The target was a DUF2087 domain-containing protein from Micrococcaceae.

Target sequence: MKDPLQEPAGDWRQVFGALANEETRRYYAAQILEIDSDLRPERVAKARTNLAKAGLLDERGRVDSELFSRLLDSGARKQPRVGTDRYFDAEGRIERYPKKLDERMGMLRVVAAKVMKHGEHLAEAELTAKLGQYSDDPVLLRRYLVDYGMLLRQPDGSSYRLADGSD

Starting binder sequence: SRELLELFESLIEKTVKILEKALKKIEEEDDEDDEEEEEKIATEALLLLHKYPAKVYKYIAEKRKKNQ

Here is the predicted structure of the unmutated complex.
């Protein structure tokens, strides 16, 4: 029985959990093929209960293969994140740092291009203020930008510029 | 027939086990994007389960035409 005020979440975990049970899976397959599952009536009742919990039965109690289409449609409407976008939130702030080196460098390169122009020099306070638009810890972000080679710091630490491919 | 039931059940079982194994591996790796990877793998498994009934019906129909 479904609560009409709570749409069943398209929950693939429940679907695959139900189909992991041998008797439930056999009954499901038999219903799709329109043949006898050869299960005893008490096992059929149990299998039907499991399928209903997973949302695999329609309102008439028949197997509903349209569930898969609905689950696929809800997943497809989530746009896949591309490249570095998955590490930023909707406001453009860093949500997390990538673990993989190539992804981390790519993300840091995007940030550097957003906060500094070629040939520009920024004092540390100005740079940190700009980085605060992208991170709750702009000091860490600034250190990463220098450590990974996107920015160069003067020896006294008073100003920063984009690395231009020269050491 | 019973042979088709066994085949279809086996295909479903294999799909479920592949998903379970992949999810366990993702959990063990403690990856930053676990949820996104889980959704991708689940989507692939759902695509297989969506396609299997249609493939089975097509096979049965083709076999019966050959038998006349």

Nothing was tested experimentally, and all structures and effects on binding are computational predictions.

The first variant combined L5A, F8L and L49F. In the binder's first helix, Leu5 had packed against target Ala29, Ala30, Leu33 and Ile35, and Phe8 against target Ala29, Ile32 and Leu33. Leu49, in the second helix, had contacted target Phe16 and Phe68. Predicted binding was greatly reduced, and the starting design remained the incumbent. No reliable complex was obtained, possibly because two hydrophobic patches were disturbed at once.

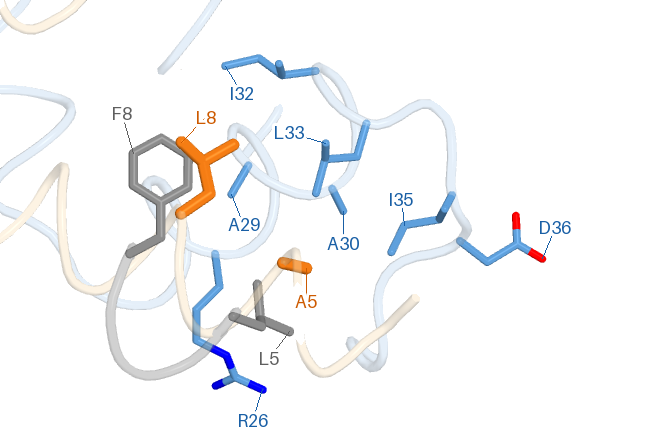
L5A and F8L near target Ala29, Ala30, Ile32, Leu33 and Ile35, with old side chains in gray, new ones in orange and target residues in blue. Only one of the repeated predictions is pictured each time, with dashes for its possible hydrogen bonds; the description keeps to bonds found in a majority of the models.

F8Y added a hydroxyl to the binder ring that lay against target Ala29, Ile32 and Leu33. Predicted binding was essentially unchanged, and the mutation was not kept. Tyr8 made the same contacts, suggesting that either aromatic ring could cover this patch.

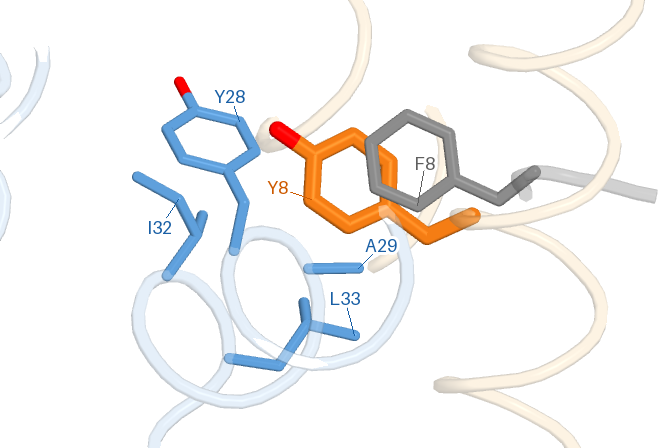
F8Y beside target Tyr28, Ala29, Ile32 and Leu33.

K40W replaced a second-helix lysine that had no persistent contact with the target. It was predicted to strengthen binding, and the variant became the incumbent. Trp40 packed against Gln79 and Pro80 in a target loop, while binder Asp31 gained a salt bridge to target Arg86. The broad indole ring probably extended the interface, since aromatic rings pack well against proline.

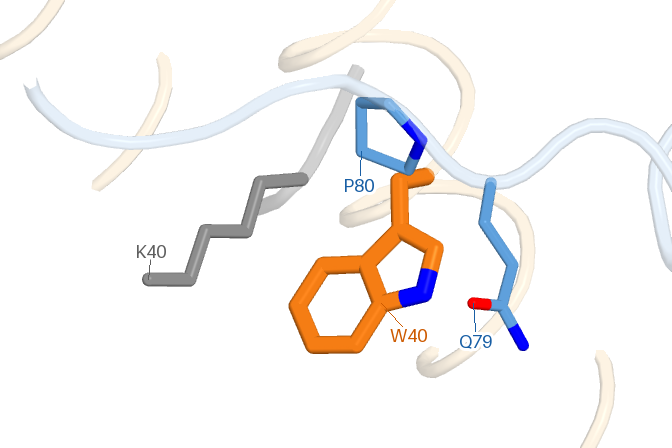
K40W with target Gln79 and Pro80.

E38K and I60A were introduced together in the second helix. Glu38 had packed against target Trp12 and formed a salt bridge with target Arg13, whereas Ile60 had no stable partner on the target. Predicted binding improved, and both mutations were carried forward. Lys38 still lay against Trp12 but lost the salt bridge, and Ala60 made no lasting contact. The contacts did not explain the gain, and neither mutation could be credited separately.

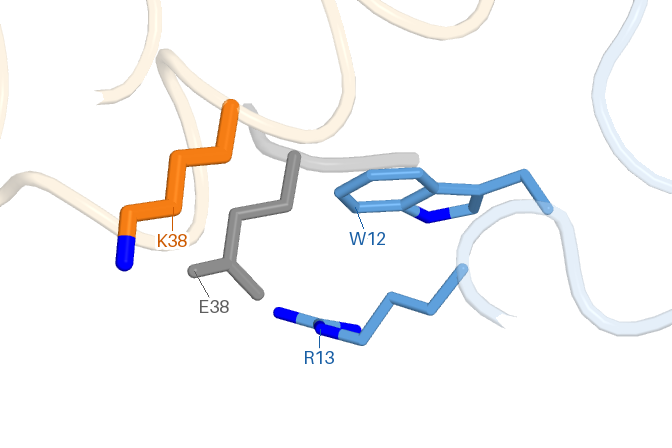
E38K next to target Trp12 and Arg13.

L49F was then made alone, enlarging the binder side chain that rested on target Phe16 and Phe68. This was predicted to weaken binding severely, and the incumbent stood. The binder shifted, and Phe49 lost both partners, only grazing target Tyr28. The site apparently suited a branched leucine but could not accommodate a rigid ring, which may also have contributed to the first variant's result.

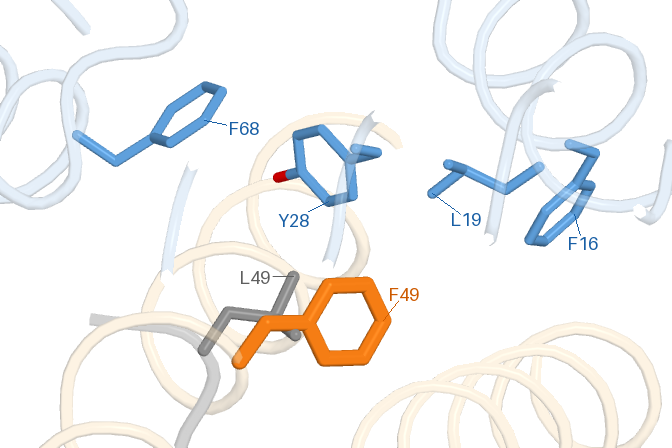
L49F among target Phe16, Leu19, Tyr28 and Phe68.

The next variant paired E20H with E36K. In the first helix, Glu20 had only brushed target Ala20, and in the second, Glu36 had formed a salt bridge with target Arg81. There was no appreciable change in predicted binding, so neither mutation was retained. Neither new residue held a contact with the target, suggesting that the Arg81 salt bridge was dispensable.

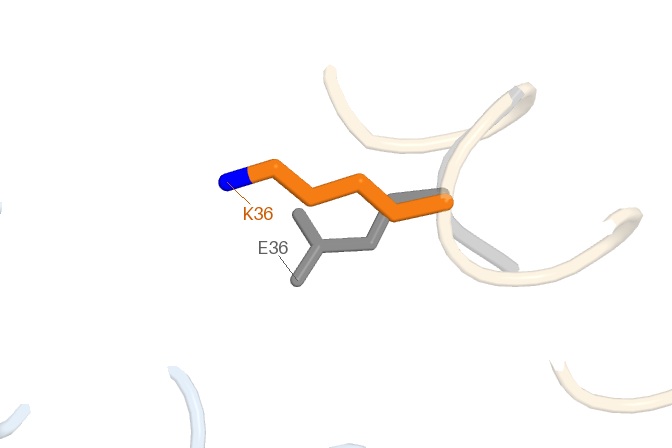
E36K, with the earlier binder superimposed on the new pose and no target residue near enough to draw.

F8M, E35Y and E36Q were applied together. Binder Phe8 had covered target Ala29, Ile32 and Leu33, while Glu35 and Glu36 in the second helix had paired with target Arg13 and Arg81, respectively. Predicted binding fell sharply, and the variant was discarded. The binder moved, Met8 missed Ile32, and Tyr35 and Gln36 made no sustained contacts. Since losing Glu36 had been tolerated, the missing ring at position 8 or the missing acid at position 35 was the likelier cause.

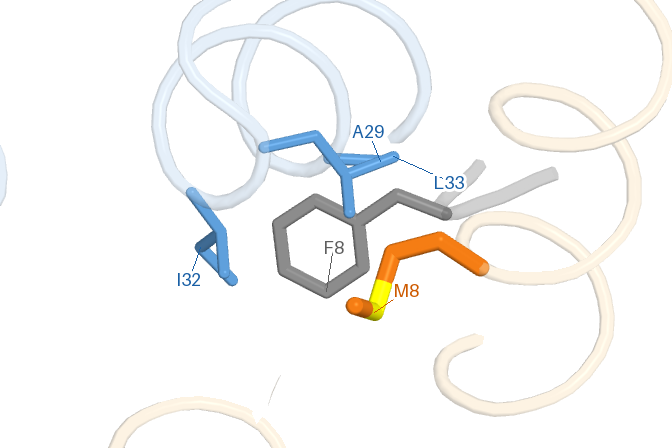
F8M beside target Ala29, Ile32 and Leu33.

E9V removed a first-helix glutamate that had packed against target Arg25 and Arg26 and formed salt bridges with both, while lying near the like charge of target Glu22. Predicted binding stayed about the same, and the incumbent was retained. Val9 still packed against both arginines. Relief of repulsion from Glu22 may have offset the lost salt bridges.

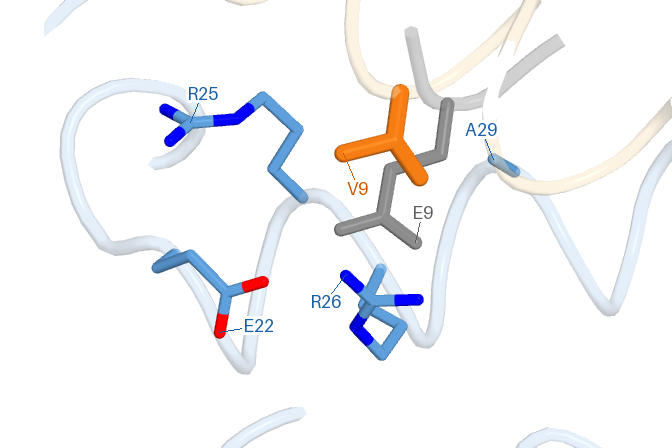
E9V near target Glu22, Arg25, Arg26 and Ala29.

F8V placed a small branched residue where the binder's ring had contacted target Ala29, Ile32 and Leu33. The mutation was predicted to weaken binding and was dropped. Val8 reached Ala29 and Leu33 but not Ile32. Together with the tolerated tyrosine, this suggested that a large ring was needed to span the patch.

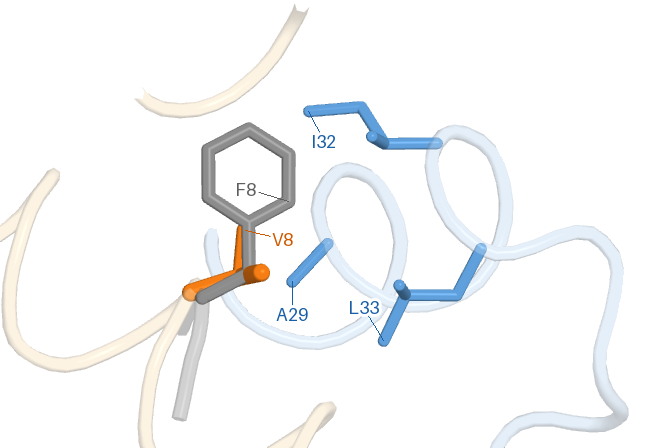
F8V beside target Ala29, Ile32 and Leu33.

S1P and L23R altered the binder's N-terminus, where Ser1 had grazed target Ile35, and its first helix, where Leu23 had packed against target Trp12. A large reduction in binding was predicted, leaving the incumbent in place. Pro1 remained as peripheral as the serine, but Arg23 lost the Trp12 contact. Loss of this hydrophobic packing was the more plausible cause, although it was not isolated.

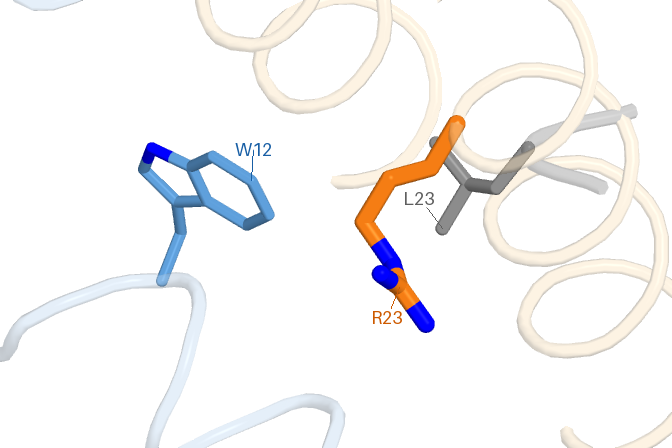
L23R with target Trp12.

Two acidic binder residues were changed by D33L and E36D. Asp33, in the loop between the helices, had formed salt bridges with target Arg86 and Arg96, and Glu36 with target Arg81. Predicted binding was much reduced, and neither mutation was kept. The binder settled differently, with Leu33 only just reaching target Pro80 and Asp36 skimming target Lys78. Given the earlier tolerance at position 36, the loop aspartate was probably the more important anchor to this basic surface.

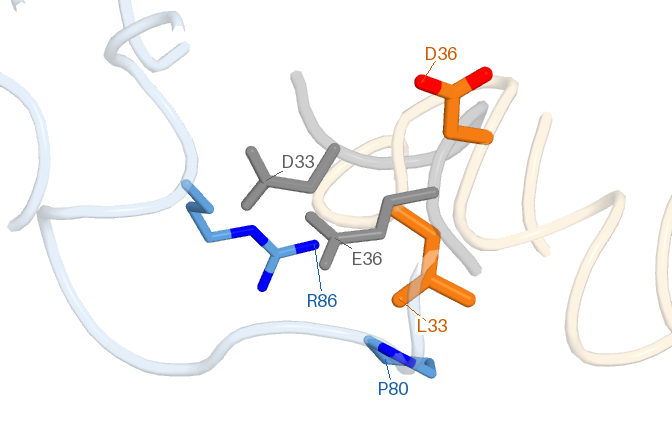
D33L and E36D near target Pro80 and Arg86, with the earlier binder superimposed on the new pose.

L23S was combined with E32Y. Binder Leu23 had rested on target Trp12, and Glu32, in the binder's loop, on target Lys99. The pair was predicted to weaken binding greatly and was set aside. Neither new residue maintained a target contact, and binder Lys38 and Glu39 also lost their interactions with Trp12. Serine was probably too small and polar to cover the tryptophan, though removing an acid from the loop could also have mattered.

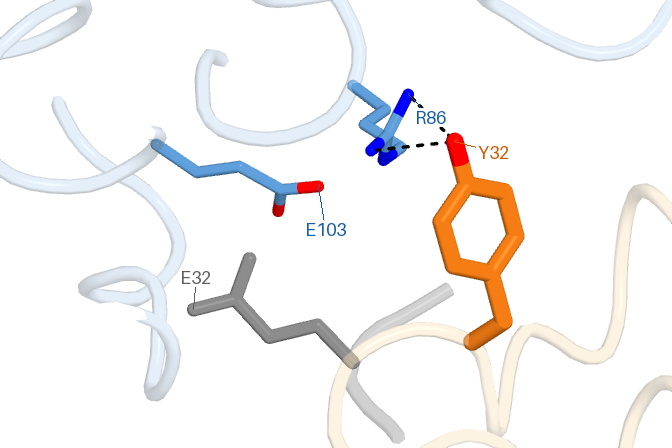
E32Y near target Arg86 and Glu103, with the earlier binder superimposed on the new pose.

Another variant carried E9L, E35Q and L46F. Binder Glu9 had paired with target Arg25 and Arg26, and Glu35 with target Arg13. Leu46, in the second helix, had nestled among target Phe16, Phe68, Leu71 and Leu72. Predicted binding dropped steeply, and the incumbent was unchanged. The complex could not be modelled with confidence. Crowding of the hydrophobic pocket by Phe46 was plausible, but could not be separated from the loss of the two acids.

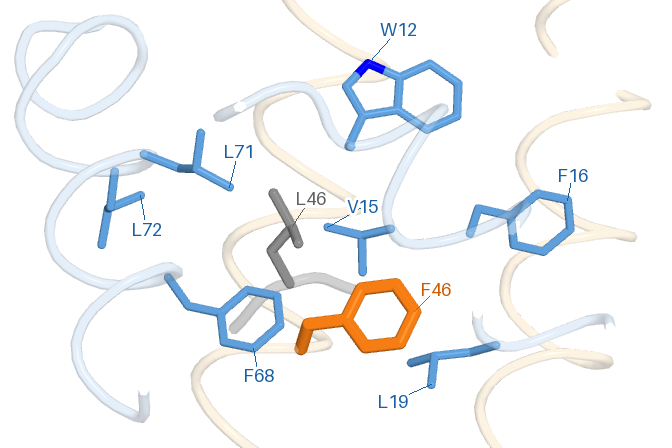
L46F among target Trp12, Phe16, Phe68, Leu71 and Leu72.

L5D, E9Q and A45V were made together. Binder Leu5 had contacted target Ala29, Ala30 and Ile35, Glu9 had engaged target Arg25 and Arg26, and Ala45 in the second helix had sat against target Phe16. The combination was predicted to weaken binding drastically and was not pursued. No dependable pose emerged. Aspartate would have put a charge on a nonpolar patch, and valine may have been too bulky beside Phe16.

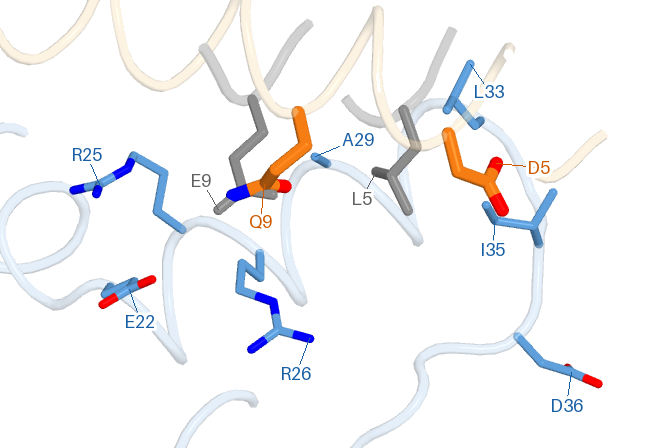
L5D and E9Q near target Arg25, Arg26, Ala29, Leu33 and Ile35.

E9L was next combined with T43S and L47V. Binder Glu9 had bridged target Arg25 and Arg26 close to target Glu22. In the second helix, Thr43 had lightly touched target Leu72, and Leu47 had packed against it. Predicted binding was improved, and this variant became the incumbent. Leu9 packed against both arginines and reached target Ala29, Ser43 contacted target Arg77, and Val47 kept Leu72. Leucine may have suited the arginines' aliphatic stems while avoiding repulsion from Glu22, but no single mutation could be credited. The result also suggested that E9L alone had not caused the earlier loss with E35Q and L46F.

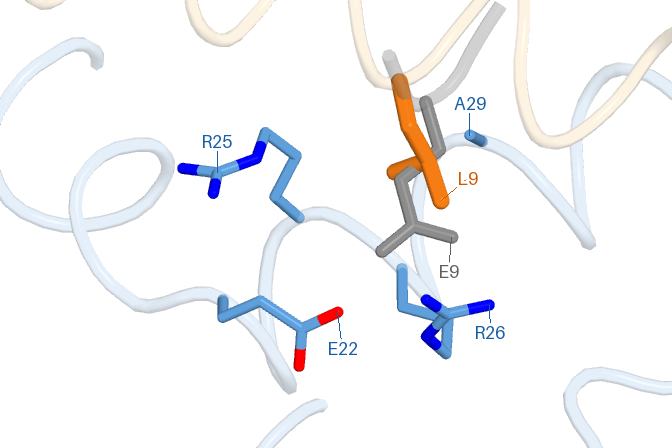
E9L near target Glu22, Arg25, Arg26 and Ala29.

L9Y, L23D and E32M followed. Binder Leu9 had packed against target Arg25, Arg26 and Ala29, Leu23 against target Trp12, and Glu32 now formed a salt bridge with target Arg96. Predicted binding was far weaker, so the incumbent stood. The binder could not be placed reliably. As with arginine and serine, a polar residue at position 23 accompanied a large loss, although the bulkier Tyr9 or the missing loop acid may have contributed.

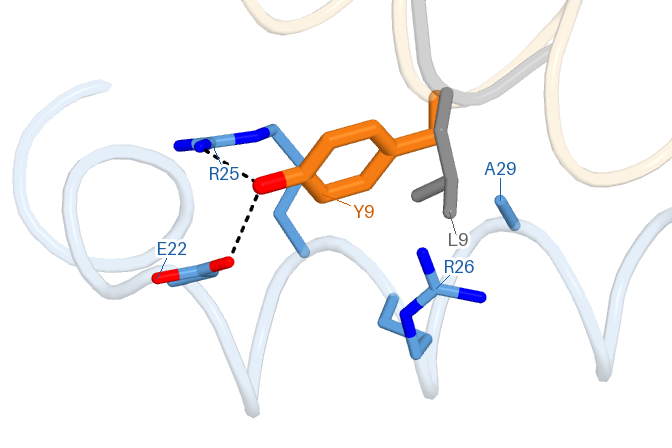
L9Y near target Glu22, Arg25, Arg26 and Ala29.

L4M changed a residue near the start of the first helix that had only marginal contact with target Leu33. It left predicted binding effectively unaltered and was not adopted. Met4 packed against Leu33, but this contact at the rim of the interface apparently added little.

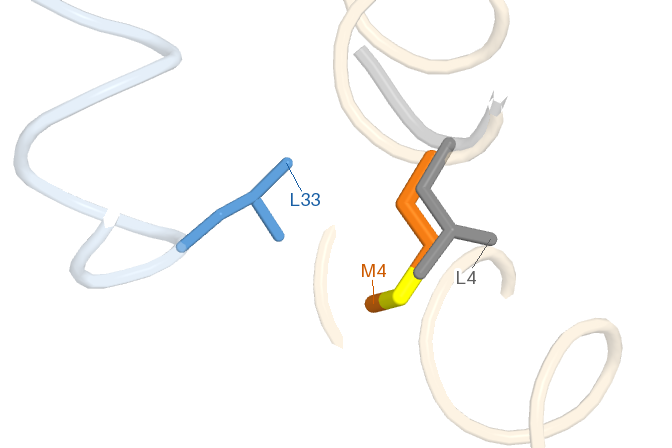
L4M with target Leu33.

L9R, E36Y and L46Q were introduced together. Binder Leu9 had lain against target Arg25, Arg26 and Ala29, and Glu36 against target Pro80. Leu46 had occupied the pocket lined by target Trp12, Phe16, Phe68, Leu71 and Leu72. The mutations were predicted to weaken binding severely and were rejected. No credible arrangement of the two proteins was found. Arg9 would have faced like charges, and Gln46 would have buried a polar amide in a hydrophobic pocket; either might have been responsible.

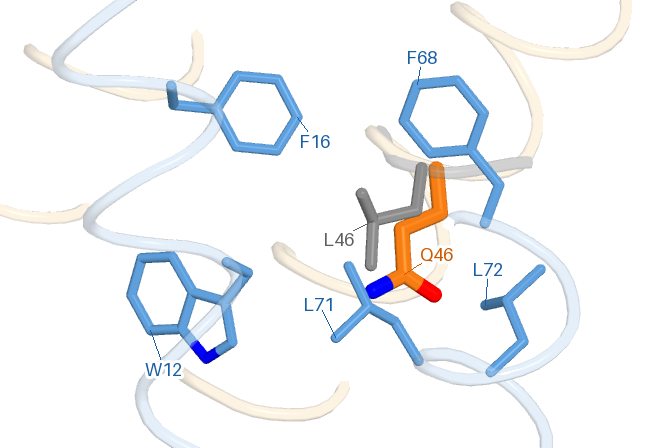
L46Q among target Trp12, Phe16, Phe68, Leu71 and Leu72, with the variant superimposed on the earlier design's pose.

D30G removed an acidic side chain in the binder's loop that had no consistent target contact. Predicted binding was about the same, and the incumbent was kept. Gly30 merely brushed target Lys99, suggesting that not every acid in this loop served the interface.

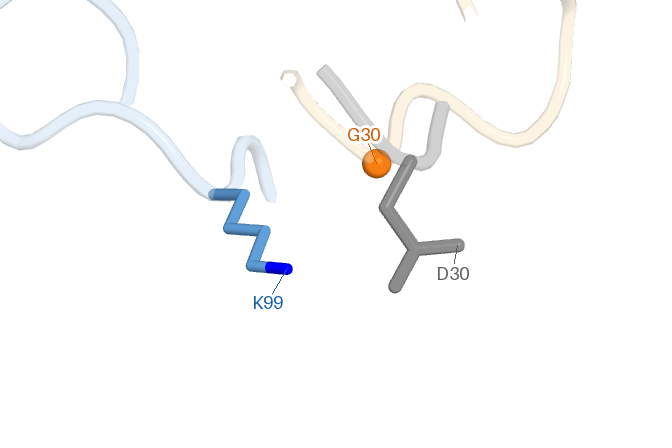
D30G with target Lys99.

The best design overall carried E9L, E38K, K40W, T43S, L47V and I60A. Its interface was modelled with confidence, and its predicted binding was greatly improved over that of the starting design.

Final binder sequence: SRELLELFLSLIEKTVKILEKALKKIEEEDDEDDEEEKEWIASEALVLLHKYPAKVYKYAAEKRKKNQ

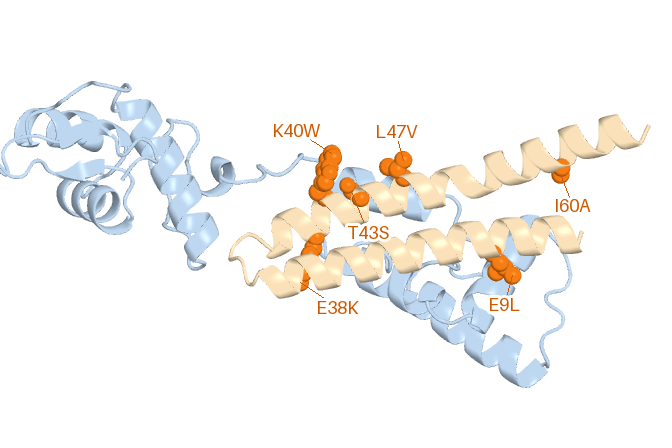
The whole final complex, with the target in pale blue, the binder in pale orange and side chains that differ from the start as orange spheres.

The predictions favored a closely fitted hydrophobic core. Binder Leu46 and Leu49 sat against target Phe16 and Phe68, with Val16 and Ala45 also packing on Phe16. Phenylalanine at position 49 was strongly disfavored even alone, and variants that altered position 45 or 46 fared poorly, though always alongside other mutations. On the target surface around Ala29, Ile32 and Leu33, the models preferred an aromatic ring at binder position 8, supported by Leu5. Binder Leu23 covered target Trp12, and every variant with a polar or charged replacement was predicted to bind much more weakly, again in combination with other changes.

Around this core, the predictions favored tryptophan at binder position 40 against the target loop from Arg77 to Pro80, the only improvement traced to a single mutation. Binder position 9 accepted valine or leucine against target Arg25 and Arg26 and did not require a salt bridge. The results were consistent with keeping acids at binder positions 32, 33 and 35, facing the basic target surface of Arg86, Arg96 and Arg13, whereas those at 30, 36 and 38 appeared expendable. Overall, the models favored preserving the core's shape and adding packing at its edge, while avoiding extra bulk in tight pockets, a small side chain at position 8, and polar groups on the hydrophobic patches.